Client: The target is UDP-N-acetylglucosamine kinase from Domibacillus: MDINGLTALFSKKEQHTYLVAIDGGGGAGKSTLARALQQSLSSGAVIVHADDFYALSSRRSSEIGGGWDLKRLEEQVLKPLSQNKPARYERYDWETDQLAEAHDVPAGGFVIVEGCYTMVRPLLPYYHFKIWVESPEELRLERGIERDGEEKRHLWEELWMPAEKVYMREQNPTDSADIVVSGTGGDDLTILSARN

The starting nanobody, numbered sequentially along the chain, is: EVQLVESGGGLVQAGGSLRLSCAASGRSFSSYDMGWFRQAPGKERTFVARIMWNDGSTYYADSVKGRFTISRDNAKNTVYLQMNSLKPEDTAIYYCAADAGYGSKPGGSYWGQGTQVTVSS

This is the structural model for those sequences.
Amino acid sequence: MDINGLTALFSKKEQHTYLVAIDGGGGAGKSTLARALQQSLSSGAVIVHADDFYALSSRRSSEIGGGWDLKRLEEQVLKPLSQNKPARYERYDWETDQLAEAHDVPAGGFVIVEGCYTMVRPLLPYYHFKIWVESPEELRLERGIERDGEEKRHLWEELWMPAEKVYMREQNPTDSADIVVSGTGGDDLTILSARN
Amino acid sequence: EVQLVESGGGLVQAGGSLRLSCAASGRSFSSYDMGWFRQAPGKERTFVARIMWNDGSTYYADSVKGRFTISRDNAKNTVYLQMNSLKPEDTAIYYCAADAGYGSKPGGSYWGQGTQVTVSS
């Protein structure tokens, strides 16, 4: 299946917002898929990155997805768009650990919400289509170390990937996905599973 | 896991200077973005300064830019905040923080117990 085959599964009504989730472990290939989908959609699409929704450092917790401000993602993005209203969200700024400028997302088009933990159970009802990107743990770690450097290996191995395993075990986000795609492929999509 | 202990707080007259230190113990200090935050009475904890793990880039809240300087010494596992031209509105508990997450994923934040800075007029 190619990217056009994937977008053919979307059931968007004209002038109605269509929310697509892309989730997967760190290093799985989520951003690459999001960009490919955006380019393939004839009306264009807006990508909302979960990385804009990290929680302020003082508010992070050890709960599943607790490093992200998932309530802000829900309130500022998912709720208004699911009601076919425009969204306006504040970007989390890593450098200052504060909310920074706002971004507008018009209603009525495709909106791709991409990032880790975007498919936690409370958020699932908002999405019209849900994609899980799967890649082998060894590849995801290799990609993470290439990006972050060897100094961060212990965080990948001992903190980030174990937290993702808890999420996957306890909420089974792959079971909630409409399609599971491999994050190891080139231009052609490798489909690992699909729902009717 | 990282443990952080701040020191160097105290009472200082407006216009004076103070240097805070944050001693870190535990794993891989050099892999963390380090920061200083402050909490004035009755207010939320707010960002003051941050220094990045990878290239040492620094960032400051507008209210302290030009007066405060953050630095780190990875060999000593220590972060510093040099505070010059202090004002009464700088009065707060100052917290050191370690964050694993810049440019990748949040791993949680580690916080010290804070050190009081009081600036008298």

Consultant: All structures and binding changes here are computed predictions, not laboratory measurements.

Client: Should Ser28 to Arg with Pro106 to Arg be considered a gain-of-binding variant?

Consultant: No, predicted binding drops sharply, with no reliable pose. In the starting design, CDR1's Ser28 rests against target His154, and CDR3's Pro106 nestles among target Tyr54, Arg60, Gly67 and Trp68. A long cation may fit poorly beside Arg60, though either mutation could be responsible.

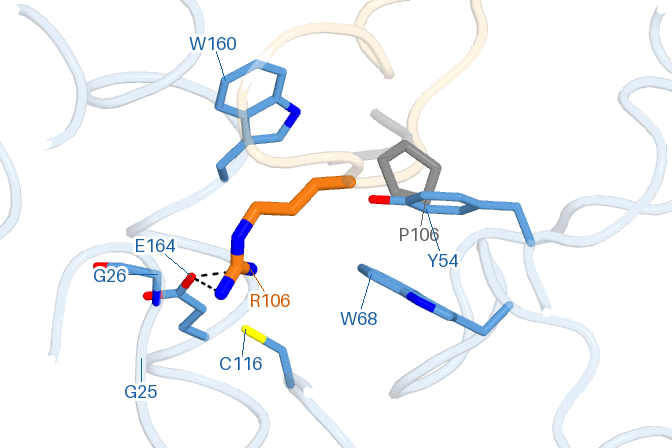
Pro106 to Arg near target Tyr54 and Trp68, with the old side chain gray, the new one orange and target residues blue. Here and below, any dashes link polar atoms that lie close in one sampled model; a bond that most other predictions lack is treated as absent in the text.

Client: What's the verdict on Ser30 to Thr with Gly101 to Gln?

Consultant: Strongly unfavourable: predicted binding is far weaker and the placement uncertain. Ser30 in CDR1 hydrogen-bonds to target Glu151, while Gly101 in CDR3 only grazes target Trp94 and Trp160. Threonine keeps a hydroxyl, so glutamine crowding the loop is a plausible but unproven cause.

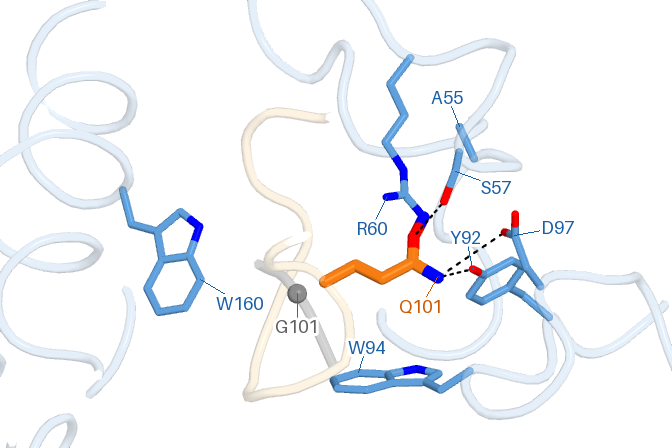
Gly101 to Gln near target Trp94 and Trp160.

Client: How does the variant with Ala100 to Gly and Tyr102 to Glu bind compared with the baseline?

Consultant: Far more weakly in the prediction, with no dependable pose. In CDR3, Ala100 touches target Leu155 and hydrogen-bonds through its backbone to target Lys152, while Tyr102 leans on target Trp94. Glycine may loosen the loop, and glutamate brings negative charge toward an already acidic region.

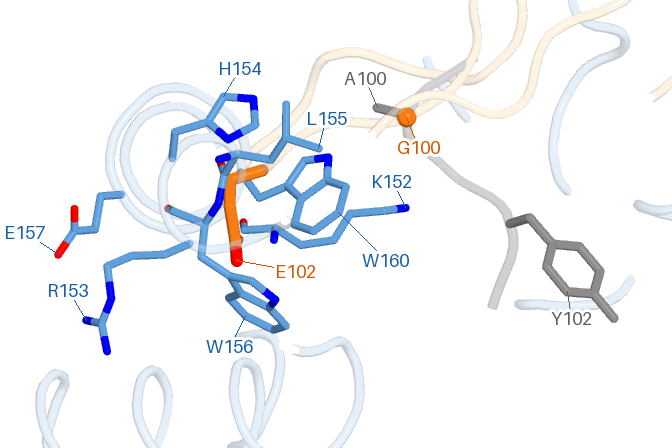
Ala100 to Gly and Tyr102 to Glu, overlaid on the baseline pose near target Lys152 and Leu155.

Client: Is Gly103 to Arg with Lys105 to Arg a gain-of-binding variant?

Consultant: Yes, it is predicted to gain binding, and becomes the baseline. Gly103 hardly touched the target, whereas Arg103 lies against target Trp94 and forms a salt bridge with Glu95. Arg105 keeps lysine's contacts with target Trp68, Trp160 and Glu164, but not Trp156. Both backbones now hydrogen-bond to target Tyr54, although binder Ser30 and Tyr59 lose hydrogen bonds. Arginine's flat, charged tip plausibly suits sites mixing aromatic rings and acids.

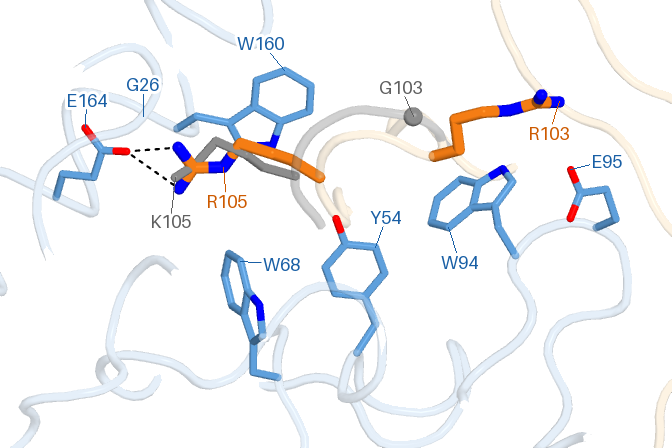
Gly103 to Arg and Lys105 to Arg among target Trp94, Glu95, Trp160 and Glu164.

Client: What's the verdict on Arg103 to Lys, Ser104 to Gly and Ser109 to Ile?

Consultant: Unfavourable, with much weaker predicted binding and no trustworthy pose. These CDR3 mutations alter the partner of target Glu95 and remove the hydroxyls available to target Asp148 at position 104 and Ser57 at 109. Disturbing so many polar contacts together may be too costly.

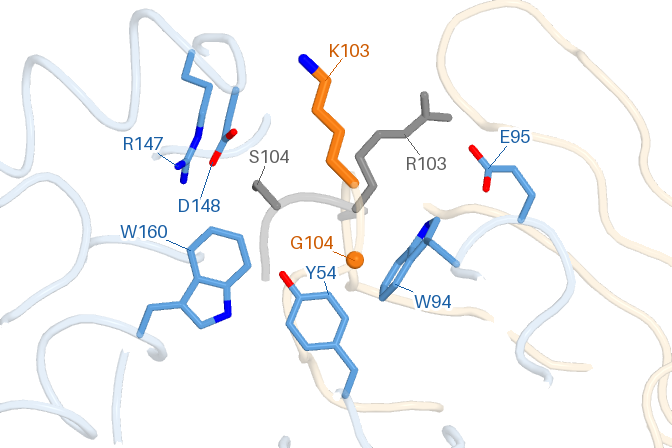
Arg103 to Lys and Ser104 to Gly, overlaid on the baseline pose near target Glu95 and Asp148.

Client: Describe how the variant with Tyr59 to Arg, Arg103 to Ser and Arg105 to Phe compares with the baseline.

Consultant: It is expected to bind far more weakly, and its position is unresolved. CDR2's Tyr59 rests on target Glu95, while the arginines pair with target Glu95 and Glu164. Neither serine nor phenylalanine can form those salt bridges, and Arg59 apparently fails to compensate.

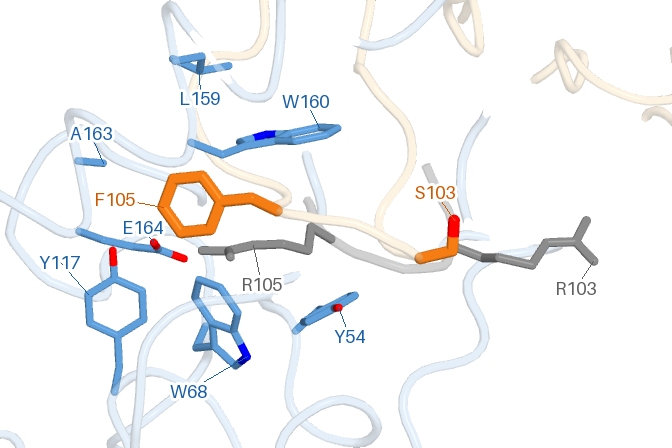
Arg103 to Ser and Arg105 to Phe, with target Tyr54, Trp160 and Glu164.

Client: Does Tyr59 to Leu with Ser104 to Pro count as a gain of binding?

Consultant: No, the prediction is a large loss, without a credible pose. Leucine replaces the ring against target Glu95. Ser104 hydrogen-bonds to target Asp148 and, through its backbone, to Tyr54. Proline lacks both a hydroxyl and a backbone NH, so it may disrupt that arrangement.

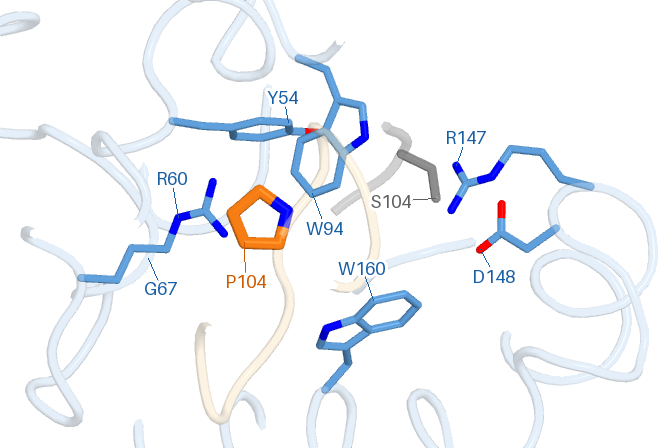
Ser104 to Pro, overlaid on the baseline pose near target Tyr54 and Asp148.

Client: What's the verdict on Arg27 to Ser with Asp99 to Arg?

Consultant: Very unfavourable for predicted binding, and no convincing pose emerges. CDR1's Arg27 forms a salt bridge with target Glu158, and CDR3's Asp99 with target Arg60. Serine removes one charge, while arginine reverses the other and probably repels Arg60.

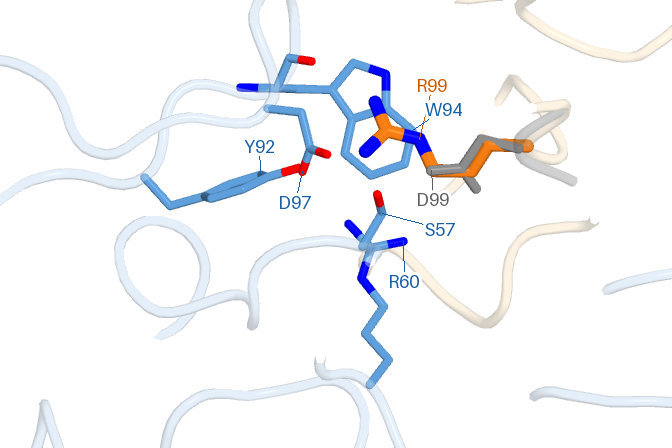
Asp99 to Arg, overlaid on the baseline pose near target Arg60 and Trp94.

Client: How does Tyr102 to Ser with Gly108 to Gln compare with the baseline?

Consultant: It is predicted to bind more tightly, and both CDR3 mutations carry forward. Tyr102 lay against target Asp148 and Lys152, whereas serine makes only glancing contact. Gly108 brushed target Leu159, and glutamine finds no lasting partner. These contacts don't explain the gain, but the interface may settle better: binder Ser104 and Ser28 gain hydrogen bonds to target Arg147 and His154, respectively, though binder Pro106 loses one to target Trp160.

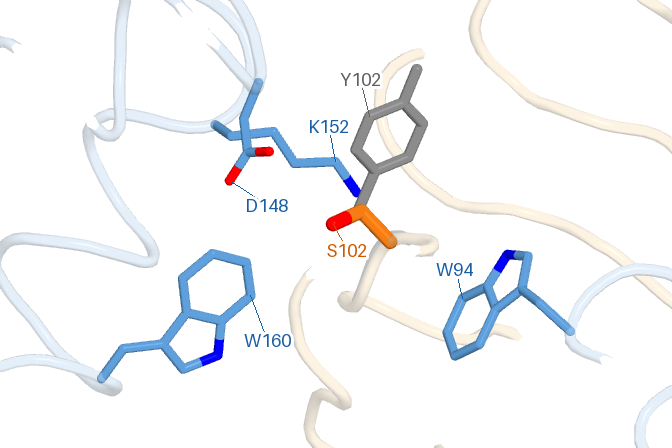
Tyr102 to Ser near target Trp94, Asp148 and Lys152.

Client: Should Met52 to Thr, Asp55 to Gly and Ser109 to Val be considered a gain-of-binding variant?

Consultant: Yes, predicted binding improves, making this the baseline. In CDR2, position 52 only skims the target and 55 has no stable contact, before or after. Val109 still sits against target Ser57, without serine's hydrogen bond. Binder Asp33 trades a hydrogen bond to target Trp94 for a salt bridge with Lys152, and binder Ser31 gains a hydrogen bond to target Glu151's backbone. The benefit may be indirect, and no single mutation can be credited.

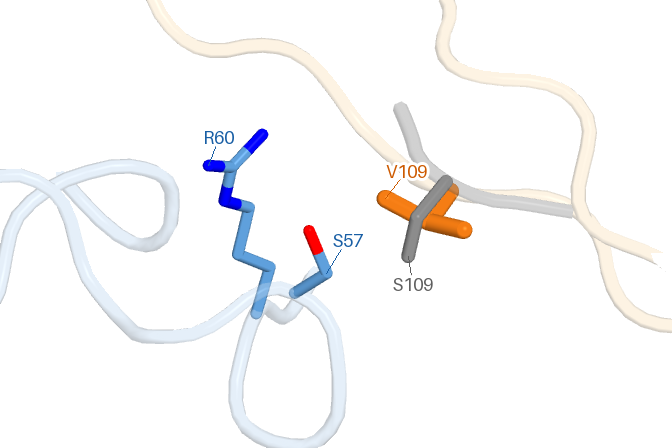
Ser109 to Val beside target Ser57 and Arg60.

Client: What's the verdict on Asp33 to Tyr with Pro106 to Leu?

Consultant: Unfavourable, with a steep fall in predicted binding. In CDR1, Tyr33 still touches target Trp94 but cannot keep aspartate's salt bridge to Lys152. Leu106 retains proline's contacts and adds target Arg60 and Trp160, yet binder Ser102 and Arg103 lose backbone hydrogen bonds. Extra packing seemingly cannot offset the lost polar interactions.

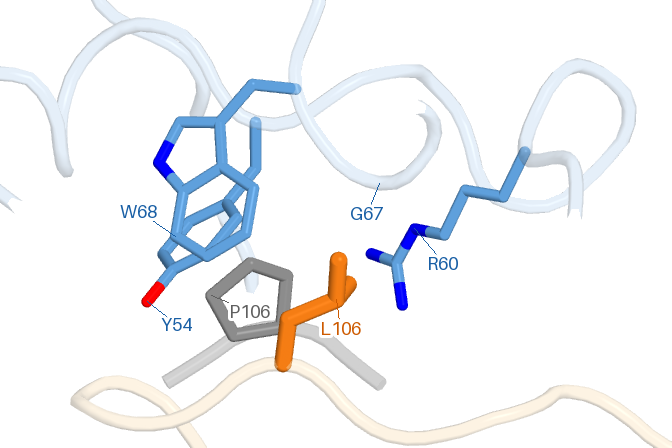
Pro106 to Leu among target Tyr54, Arg60, Gly67 and Trp68.

Client: Describe how the variant with Arg103 to Ile and Arg105 to Ile binds relative to the baseline.

Consultant: Much more weakly, as modelled. Ile103 stays on target Trp94, and Ile105 touches target Trp156 and Trp160 while leaving Trp68. The salt bridges to target Glu95 and Glu164 vanish, as does binder Asp33's to target Lys152. Hydrophobic contact alone appears insufficient here.

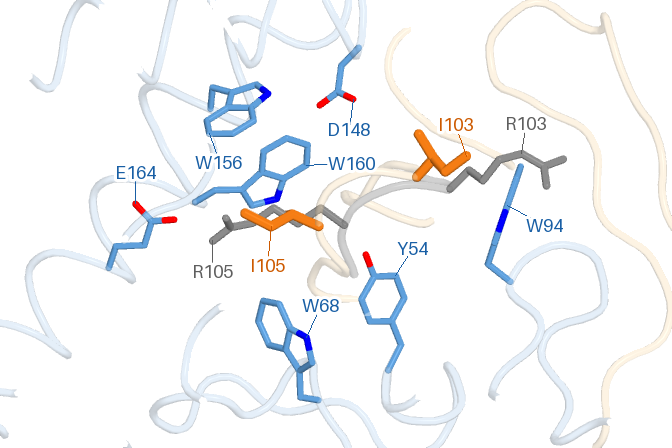
Arg103 to Ile and Arg105 to Ile near target Trp94, Trp160 and Glu164.

Client: Is the combination of Asp33 to Ser, Ser102 to Tyr and Val109 to Pro a gain of binding?

Consultant: No, it loses heavily in the prediction. Ser33 gives up aspartate's contacts with target Trp94 and Lys152. Tyr102 covers target Trp94, Asp148 and Lys152 but lacks serine's backbone bond to Trp94, while Pro109 adds target Arg60 to its Ser57 contact. Binder Ala100 and Gly101 also lose backbone bonds, suggesting a shifted CDR3.

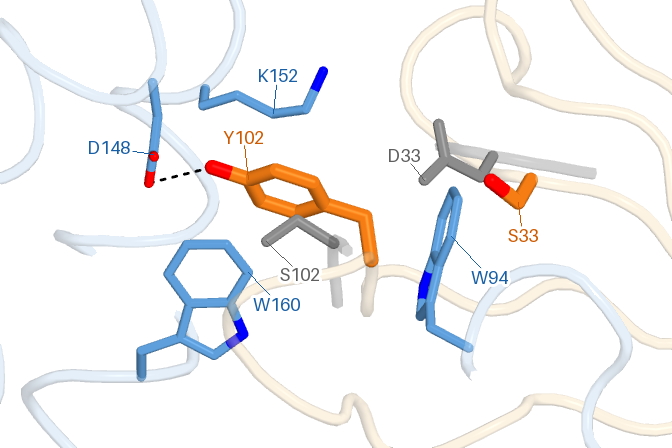
Asp33 to Ser and Ser102 to Tyr near target Trp94, Asp148 and Lys152.

Client: What's the verdict on Ser102 to Ala with Arg103 to Lys?

Consultant: Unfavourable, with weaker predicted binding. Ala102 touches target Trp160 instead of hydrogen-bonding through its backbone to Trp94. Lys103 keeps target Tyr54 and Trp94 but misses the Glu95 salt bridge. Charge alone may not replace arginine's reach and shape, although alanine could share the blame.

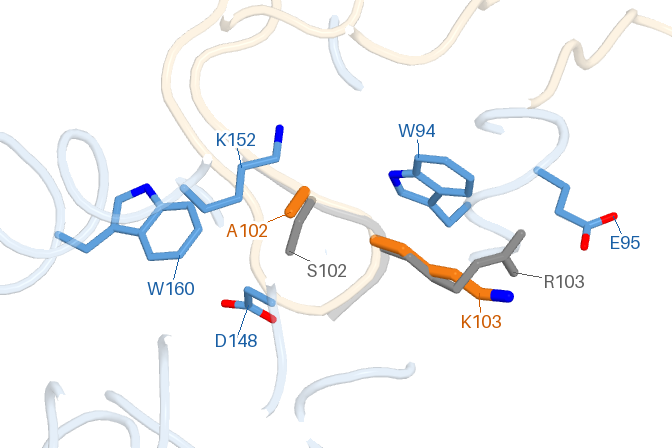
Ser102 to Ala and Arg103 to Lys near target Trp94, Glu95 and Trp160.

Client: How does Ser102 to Arg with Arg103 to Tyr bind compared with the baseline?

Consultant: Far more weakly by prediction, and its pose is in doubt. Tyrosine cannot reproduce Arg103's salt bridge to target Glu95. Arginine at 102, where serine's backbone bonded to target Trp94, may add unwelcome bulk and charge near target Lys152.

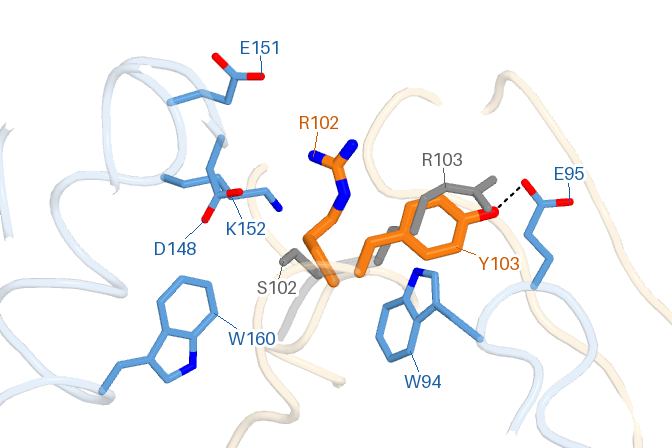
Ser102 to Arg and Arg103 to Tyr near target Trp94, Glu95 and Lys152.

Client: Should Thr52 to Tyr with Gly107 to Gln be considered a gain-of-binding variant?

Consultant: No, a large loss is predicted. CDR3's Gln107 keeps glycine's backbone bond to target Arg60 and adds contacts with Leu159 and Trp160. Thr52 grazed target Trp94, but tyrosine has no consistent partner, and binder Arg50 and Tyr59 lose interactions with that tryptophan. The larger ring may unsettle CDR2, though this is uncertain.

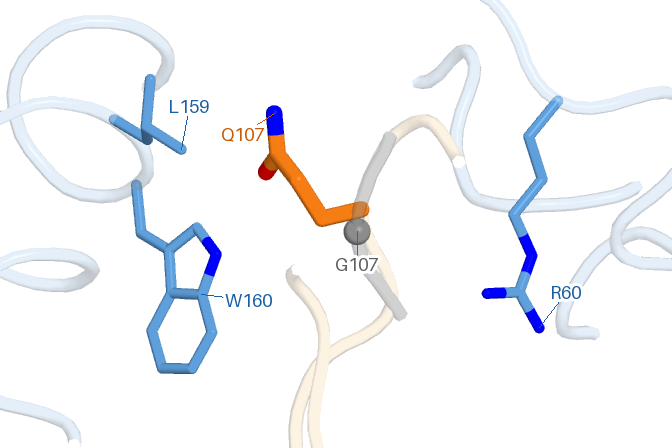
Gly107 to Gln near target Arg60, Leu159 and Trp160.

Client: What's the verdict on Ser28 to Lys with Arg50 to Ser?

Consultant: Unfavourable, with greatly reduced predicted binding. Lys28 touches target His154 as serine did. CDR2's Arg50 lay against target Trp94 and hydrogen-bonded to its backbone, whereas serine merely brushes target Glu95. That lost reach is the likelier cause, although binder Ser31 also loses its bond to target Glu151.

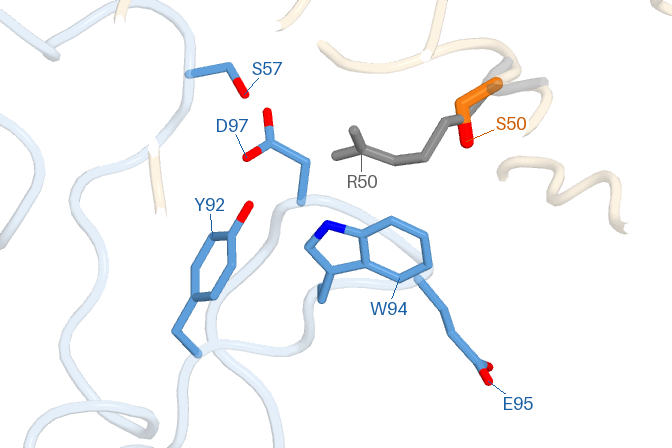
Arg50 to Ser near target Trp94 and Glu95.

Client: Describe how the variant with Arg105 to His and Pro106 to Val compares with the baseline.

Consultant: It is expected to bind more weakly. Val106 preserves proline's packing and adds contact with target Arg60 and a backbone bond to Tyr54. His105 keeps target Tyr54 and Trp160 but loses Trp68 and the Glu164 salt bridge, probably because it is shorter and mostly uncharged.

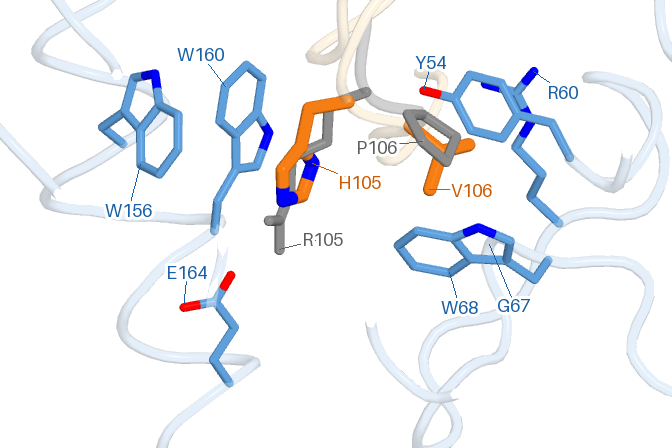
Arg105 to His and Pro106 to Val near target Tyr54, Trp68, Trp160 and Glu164.

Client: Which design comes out best overall?

Consultant: The one carrying Met52 to Thr, Asp55 to Gly, Tyr102 to Ser, Gly103 to Arg, Lys105 to Arg, Gly108 to Gln and Ser109 to Val. Its predicted binding is far better than the starting design's, with a confidently modelled interface.

Its sequence is: EVQLVESGGGLVQAGGSLRLSCAASGRSFSSYDMGWFRQAPGKERTFVARITWNGGSTYYADSVKGRFTISRDNAKNTVYLQMNSLKPEDTAIYYCAADAGSRSRPGQVYWGQGTQVTVSS

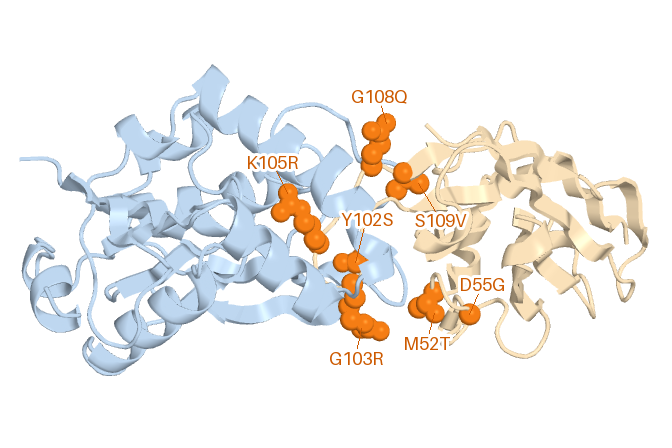
The final complex, with the target pale blue, the binder pale orange and changed side chains as orange spheres.

Client: What does this target want from a binder?

Consultant: The predictions favour a CDR3 that combines aromatic contact with matched charges: arginine at 103 for target Trp94 and Glu95, and at 105 for target Trp68, Trp160 and Glu164. Around these, they favour small serines at 102 and 104, the latter bonding to target Arg147 and Asp148, and compact proline at 106 against target Tyr54 and Trp68.

Binder Asp33, Asp99 and Arg27 pair with target Lys152, Arg60 and Glu158, respectively, while binder Arg50 holds target Trp94. Framework Glu44 pairs with target Arg59, and framework Phe37, Phe47 and Trp111 add packing.

The predictions argue against removing or reversing the tested charges, enlarging 101, 102 or 106, and trading polar bonds for extra packing. Because the mutations came in groups, each positional preference remains an inference.